Mutating an antibody Fv against a stress-response A/B barrel protein

The target was a stress-response A/B barrel domain-containing protein from an unclassified Acidobacteriota bacterium, possibly just one domain of it.

Target sequence: MIRHIVLFNLKPDLEAADRDWLFGQIQGLGKIASARRLAINRLLDPREGWYKERISAEYGWALTMEFDDEDGLYAYQKDPQHVTVAAEIRKRVTNIKVVDFVNVTTFAG

Starting Fv, VH and VL: VH: EVQLVESGGGLVQPGGSLRLSCAASGFTISEYSTHWVRQAPGKGLEWVAYIHVNLGMNDYADSVKGRFTISADTSKNTAYLQMNSLRAEDTAVYYCSRFTWIVETKKLEAYWGQGTLVTVSS VL: DIQMTQSPSSLSASVGDRVTITCRASQAINFLLAWYQQKPGKAPKLLIYAADDLESGVPSRFSGSGSGTDFTLTISSLQPEDFATYYCQSFNFRGTFGQGTKVEIK

The two are predicted to dock like this:
Amino acid sequence: MIRHIVLFNLKPDLEAADRDWLFGQIQGLGKIASARRLAINRLLDPREGWYKERISAEYGWALTMEFDDEDGLYAYQKDPQHVTVAAEIRKRVTNIKVVDFVNVTTFAG
Amino acid sequence: EVQLVESGGGLVQPGGSLRLSCAASGFTISEYSTHWVRQAPGKGLEWVAYIHVNLGMNDYADSVKGRFTISADTSKNTAYLQMNSLRAEDTAVYYCSRFTWIVETKKLEAYWGQGTLVTVSS
Amino acid sequence: DIQMTQSPSSLSASVGDRVTITCRASQAINFLLAWYQQKPGKAPKLLIYAADDLESGVPSRFSGSGSGTDFTLTISSLQPEDFATYYCQSFNFRGTFGQGTKVEIK
Repeated sequence: MIRHIVLFNLKPDLEAADRDWLFGQIQGLGKIASARRLAINRLLDPREGWYKERISAEYGWALTMEFDDEDGLYAYQKDPQHVTVAAEIRKRVTNIKVVDFVNVTTFAG
Repeated sequence: EVQLVESGGGLVQPGGSLRLSCAASGFTISEYSTHWVRQAPGKGLEWVAYIHVNLGMNDYADSVKGRFTISADTSKNTAYLQMNSLRAEDTAVYYCSRFTWIVETKKLEAYWGQGTLVTVSS
Repeated sequence: DIQMTQSPSSLSASVGDRVTITCRASQAINFLLAWYQQKPGKAPKLLIYAADDLESGVPSRFSGSGSGTDFTLTISSLQPEDFATYYCQSFNFRGTFGQGTKVEIK
């Protein structure tokens, strides 16, 4: 299982309607056949000040996705819908970072 | 089973206020966007507002901005629409709805309540 | 803001006719479009999701097509029970609707 994580900040002047449009485009990436999970995540504003000082606040948002394997990840990356949506994301963010993790072990909760 | 049940509609004078409730069951309301959609008599569907508690996001149609406030009480699994400064054109059946794209199944799940009538009349 | 424009606003057709309803989005919405049928006094019923996917239990005479900004709902052979108003809806977090198309049976 591949965990694909996109950390980003929206442009500060982005209108709510354009943000909602962009998040709809991101939601639509879930139609791509190899995508197993997709979530938009907001940076936690910690209730405890001591904890807030310990964590990074560099990115306000995260897109998280899961794929079964690298074949699924590359099929997603090459999909014309992803290419289009990635370009629209880049127009509306100030900074972005992508990291991909391979699941080593899952602990039952 | 997913259910949405609206309440709080009624007759109110222009300039008055009403608060609509949307009680959700079968899912946790904070995890999804909850919408209000209205339909005036003989007219089309008009999206009014949404709230997504966990994302800290909400927005309104231009026709209601500044007059209506959407909120949610997660402990009661209920969304609310506070309607102030009501006008005759706000007369409609108000639906609570959930429109969710489910990535795992590649399906849209669309749920509607039965609606609650709001009449704004002298 | 995304505007959804349906055409026509109303039409009359005979049983057995092919009916086509179009929906245009003011911005690209890719496949994030749904079609609903609504009969008087009822909540809308989902027909088509993701532009072209048929909801379970919906007759196969209904089909959807399109991507990006231009979308079409087709009824291949109109039946008497298809008298209704049809709406398109985008799902870009805002659930914006088209103004509706009323289909009348002659």

The site lay along the helix running from A16 to K31 and the loop after it. It also took in strand residues from R36 to R42, along with D45, W61 and Q81. Numbering is sequential along each chain, and binder residues are marked VH or VL to distinguish them from the target's.

All structures were computed, and every statement about binding rests on a prediction rather than a measurement. Each trial modified the baseline, the best design up to that point, and was compared with it. The first baseline was the starting Fv, which could not be reliably placed on the target.

1. The first mutation was VH L55Q, in CDR-H2, where the leucine had no assignable contacts. The variant was predicted to bind less tightly than the baseline, which was kept. Its placement was also uncertain, so no contact explained the cost of trading a hydrophobic side chain for an amide.

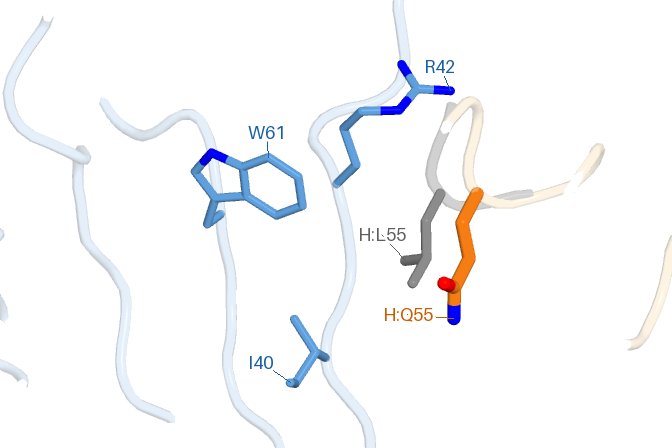
VH L55Q near target I40, R42 and W61, with the old side chain gray, the new one orange and target residues blue. Each close-up shows one of several predicted models, with close polar atoms joined by dashes; the description keeps to bonds found in a majority of the models.

2. VL F91S replaced an aromatic ring in CDR-L3, its partners unknown, with a small polar group. This Fv was expected to bind less avidly and was dropped. The ring may have supported the loop, but neither model was firm enough to tell.

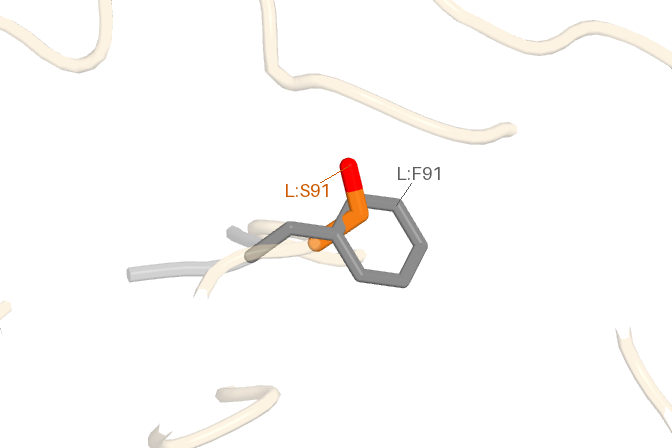
VL F91S, with no target residue near enough to draw.

3. VH K106E reversed a charge in CDR-H3, again at a position with no defined contacts. Against the target, it made for a worse predicted binder and was discarded. The complex remained unsettled, leaving the reason open.

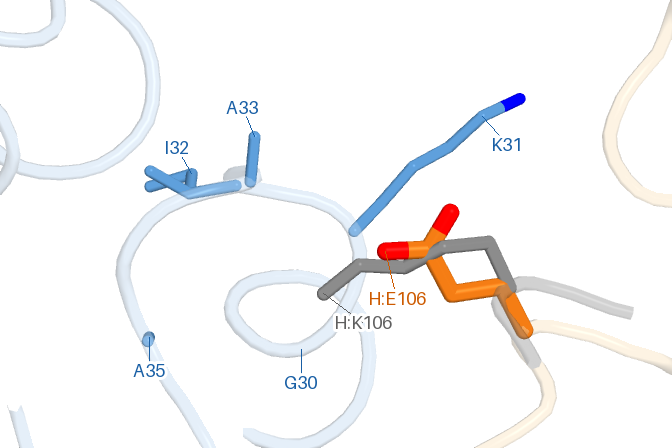
VH K106E beside target G30, K31, I32, A33 and A35.

4. VL N92G removed a CDR-L3 side chain whose neighbours on the target were undetermined. The result was improved predicted binding, and this became the baseline. The Fv now took up a well-defined position, with VL G92 just brushing G24 and Q27. Glycine may have let the loop approach the helix more closely, or adopt a backbone shape that asparagine favored less.

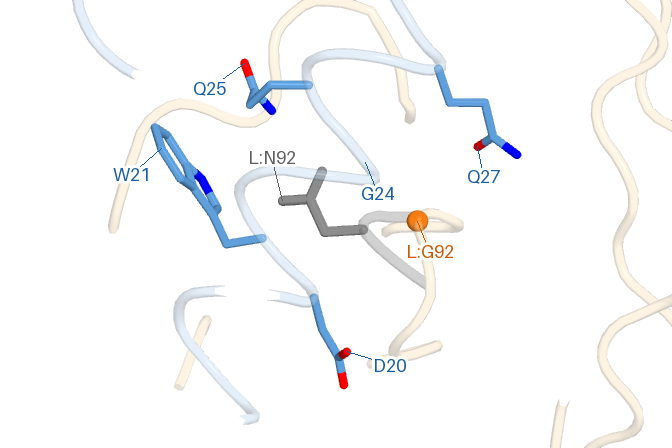
VL N92G facing target D20, W21, G24, Q25 and Q27.

5. The binder was altered by VH G56R, at a CDR-H2 glycine that grazed R42. Its modelled grip stayed about the same, so the baseline stood. The arginine packed against R42, and the backbone of VL A28 gained a hydrogen bond to Q25. Repulsion between the two positive side chains may have offset these additions.

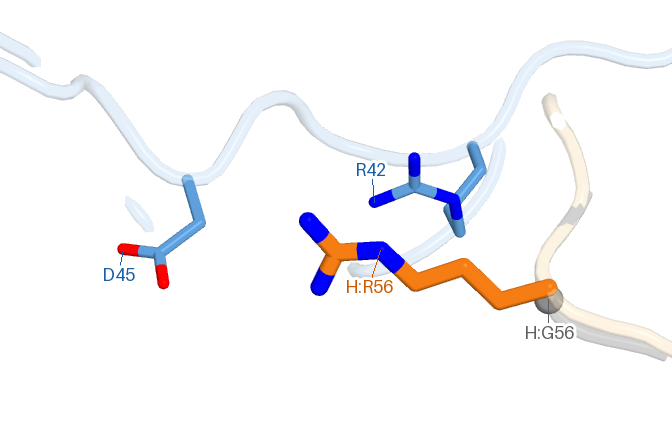
VH G56R next to target R42 and D45.

6. VH Y50F, VH D59Q and VH K106R were tried together. The tyrosine had hydrogen-bonded to R19 and D20 and rested on D20, the aspartate had sat near the like-charged D20, and the lysine had hydrogen-bonded to the backbone of G30, I32 and A35. The variant was predicted to bind far less tightly and was rejected. It had no dependable binding position. Losing the tyrosine hydroxyl, or fitting a broad guanidinium group where a compact amine had been, could have outweighed any relief of repulsion at D20.

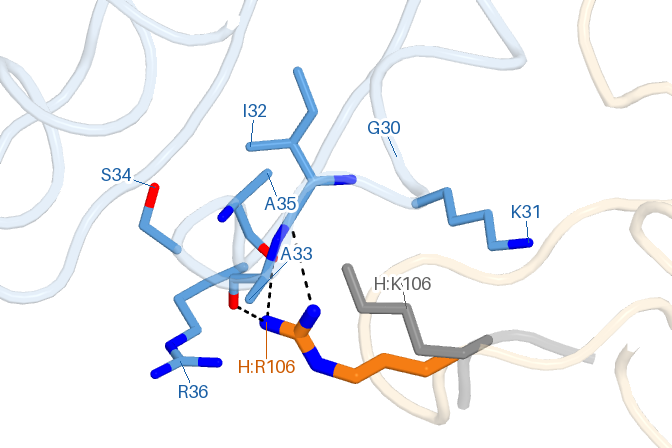
VH K106R beside the target stretch from G30 to R36.

7. VH N54S was paired with VL L32F. The asparagine had made a backbone hydrogen bond with R42, and the CDR-L1 leucine had lain against G24. The pair was expected to bind far less avidly and was not kept. The Fv could no longer be placed with confidence. A rigid ring may have fitted the helix poorly, though the serine could also have been responsible.

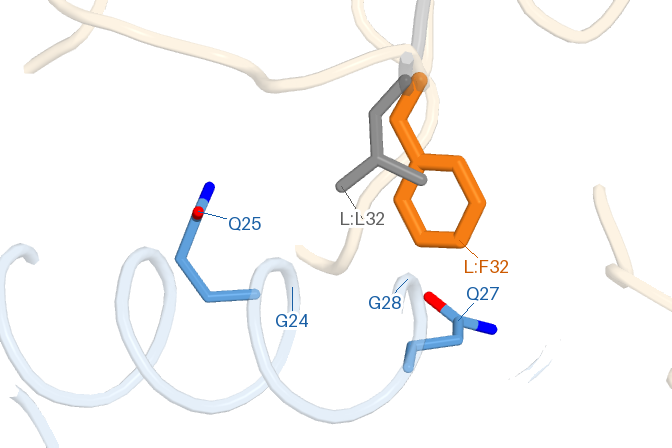
VL L32F facing target G24, Q25, Q27 and G28.

8. VH Y50F was combined with VH L55W and VL F93Y. Besides the tyrosine's bonds to R19 and D20, this involved a leucine resting on I40 and W61 and a phenylalanine resting on D20 and F23. Together they made for a much worse predicted binder, and the baseline was retained. No reliable arrangement emerged. The missing hydroxyl was a suspect shared with trial 6, but tryptophan's bulk or a new hydroxyl near F23 might equally have disrupted packing.

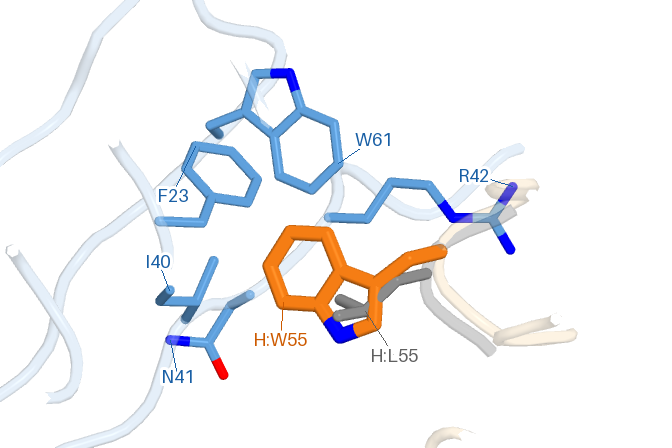
VH L55W, overlaid on the baseline complex, with target F23, I40, N41, R42 and W61.

9. VH M57L changed a CDR-H2 methionine that lay against R19 and F23. Predicted binding improved, and the mutation was carried forward. Leucine kept both partners and also reached W61. Its branched, less flexible side chain probably filled this aromatic patch more snugly.

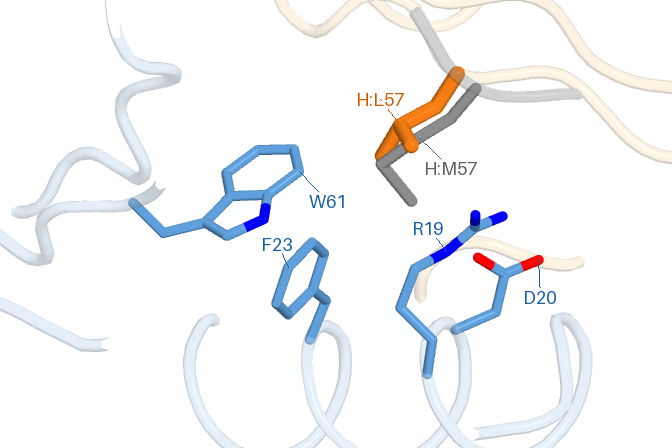
VH M57L among target R19, D20, F23 and W61.

10. The binder was next altered by VH G56R and VH A110V. The glycine had only skimmed R42, and the CDR-H3 alanine had no persistent target contact. The modelled grip tightened, and both mutations joined the baseline. Arginine again packed on R42 despite their shared charge, while valine stayed off the target. Since VH G56R alone had been neutral, valine may have helped by steadying its loop. However, VH L57 was now present too, so the credit could not be assigned.

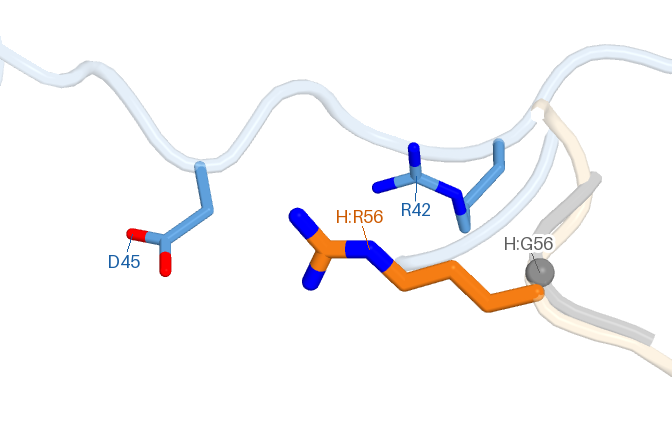
VH G56R alongside target R42 and D45.

11. VH W101F, VL F31H and VL F91Y each exchanged one ring for another. The CDR-H3 tryptophan had covered Q27, G30 and K31, VL F31 had leaned on K31 and Q81, and VL F91 had grazed Q27. The variant was predicted to bind more tightly and became the baseline. VH F101 retained G30 and K31, VL H31 retained K31, and VL Y91 still just reached Q27. Elsewhere, VH V103 gained packing on A35 and VH K106 on A33, while VL F93 lost contact with I40. The smaller ring at VH 101 may have let CDR-H3 settle closer, although no mutation was tested alone.

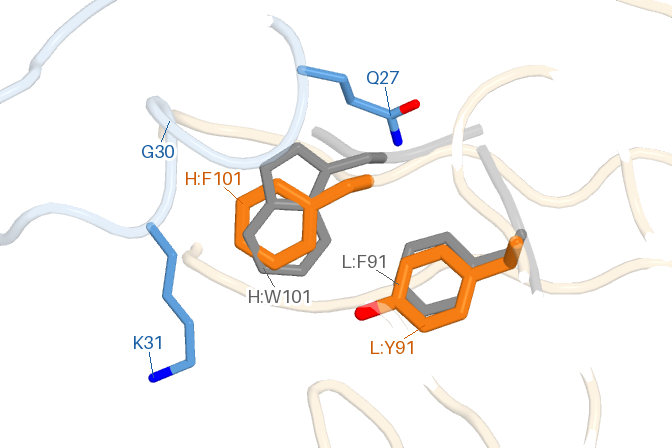
VH W101F and VL F91Y near target Q27, G30 and K31.

12. VH E104S, VL A28Q and VL G92A came next. The glutamate had formed a salt bridge with R37, the alanine a backbone hydrogen bond with W21, and the glycine had lightly touched G24 and Q27. This Fv was expected to bind far less avidly and was set aside. Its position became uncertain. Serine could not preserve the salt bridge, and even a methyl group at VL 92 might have undone the benefit of glycine, but the effects were inseparable.

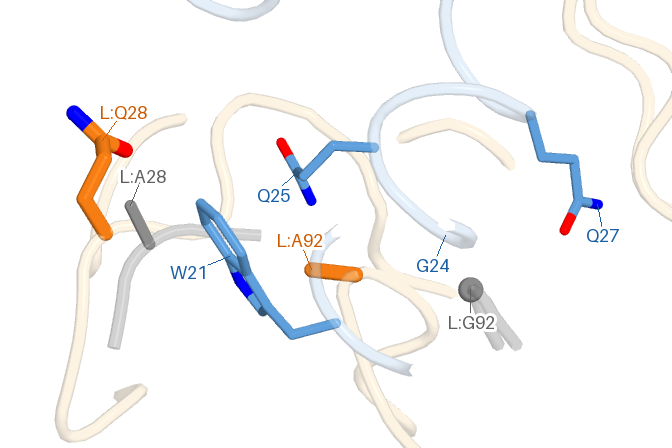
VL A28Q and VL G92A, overlaid on the baseline complex, with target W21, G24, Q25 and Q27.

13. VL L32Y replaced the leucine lying against G24 and Q25. It made for a much worse predicted binder and was rejected. The Fv sat differently on the target, and the tyrosine held no lasting contact. Together with trial 7, this suggested that an aromatic ring did not fit where leucine met the helix.

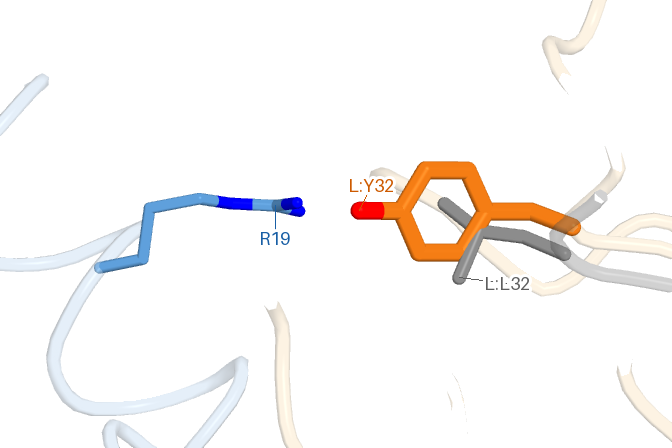
VL L32Y in superimposed models, with target R19.

14. VH L55E, VH V103L and VL L32S changed three aliphatic residues. VH L55 had contacted I40, N41 and W61, VH V103 had contacted G30, A35 and R37, and VL L32 had contacted G24 and Q25. The outcome was far poorer predicted binding, so none was kept. The model gave no trustworthy placement. A charge on a hydrophobic patch, crowding by the longer leucine and a gap left by serine were all plausible causes.

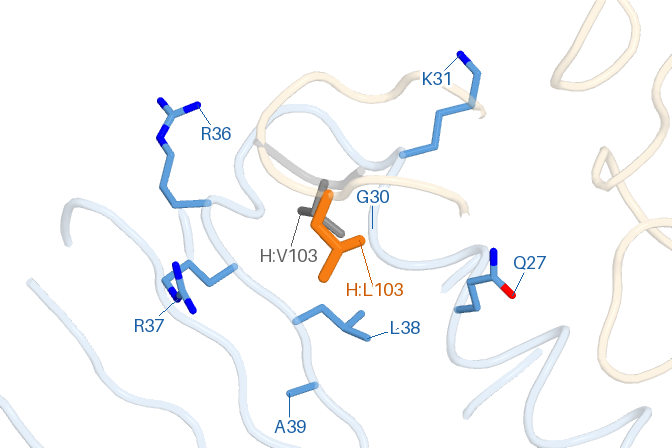
VH V103L, overlaid on the baseline complex, with target Q27, G30, K31 and R36 to A39.

15. The binder was altered by VL H31S, at the CDR-L1 histidine resting on K31. Its modelled grip loosened, and histidine stayed. Serine made only glancing contact with K31 and Q81. It was probably too short to cover the lysine's hydrocarbon stem as phenylalanine and histidine had.

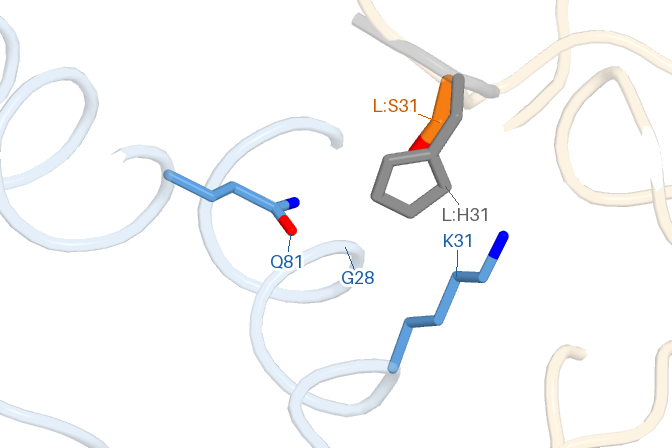
VL H31S near target G28, K31 and Q81.

16. VH N54E, VH L55V and VL R94M were introduced together. The asparagine had its backbone bond with R42, the leucine lay on I40, N41 and W61, and the CDR-L3 arginine packed on A17 and D20 while forming a salt bridge with D20. The variant was predicted to bind far less tightly and was discarded. It could not be positioned reliably. Methionine gave up the charge pair and valine may have fallen short of the hydrophobic patch, though a role for the glutamate could not be excluded.

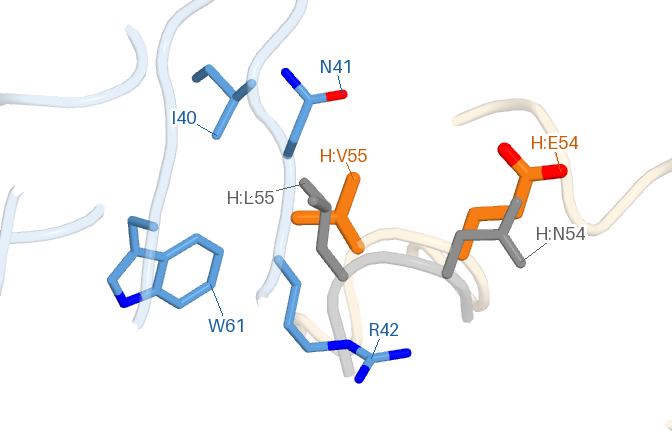
VH L55V and VH N54E, overlaid on the baseline complex, with target I40, N41, R42 and W61.

17. VH S33N changed a CDR-H1 serine that had no regular contact with the target. This Fv was expected to bind more avidly and was adopted. Asparagine made no steady contact either, but VH V103 gained packing on R36. The effect was presumably indirect, perhaps through support of CDR-H3.

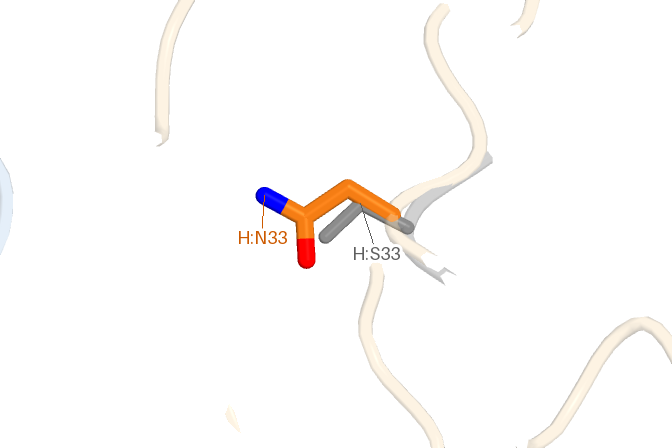
VH S33N, with no target residue within drawing range.

The best design overall was that of trial 17. It carried VH S33N, G56R, M57L, W101F and A110V, together with VL F31H, F91Y and N92G. It had a confidently modelled interface and was predicted to bind far better than the starting Fv.

Final Fv: VH: EVQLVESGGGLVQPGGSLRLSCAASGFTISEYNTHWVRQAPGKGLEWVAYIHVNLRLNDYADSVKGRFTISADTSKNTAYLQMNSLRAEDTAVYYCSRFTFIVETKKLEVYWGQGTLVTVSS VL: DIQMTQSPSSLSASVGDRVTITCRASQAINHLLAWYQQKPGKAPKLLIYAADDLESGVPSRFSGSGSGTDFTLTISSLQPEDFATYYCQSYGFRGTFGQGTKVEIK

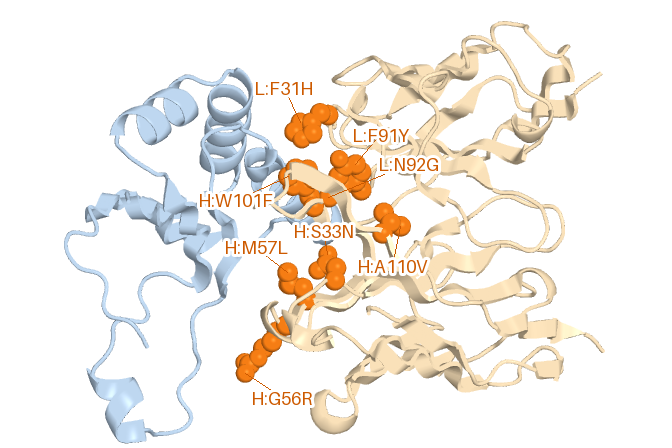
The whole final complex, with the target pale blue, the Fv pale orange and side chains that differ from the start as orange spheres.

For this target, the predictions favored well-fitted nonpolar side chains: leucines at VH 55 and VH 57 over I40, W61 and F23, and leucine at VL 32 against the helix. Glycine was preferred at VL 92, and a ring at VL 31 beside K31. VH F101 also rested on K31, VH V103 on G30 and A35 to R37, and VL F93 on D20, F23 and Q27. Away from direct contact, asparagine was favored over serine at VH 33.

Polar partners completed the modelled interface. D20 paired with VL R94 and VH Y50, R37 with VH E104, and K31 with VL D53. VH K106 bonded to the backbone of G30, I32 and A35, while VH N54 and VL A28 made backbone hydrogen bonds with R42 and W21. Most of these were changed only in combination, or never, so their individual worth remained uncertain.

The predictions argued most directly against tyrosine at VL 32, serine at VL 31 or VL 91, glutamine at VH 55 and glutamate at VH 106. More tentatively, they argued against removing the VH Y50 hydroxyl or breaking the salt bridges to D20 and R37.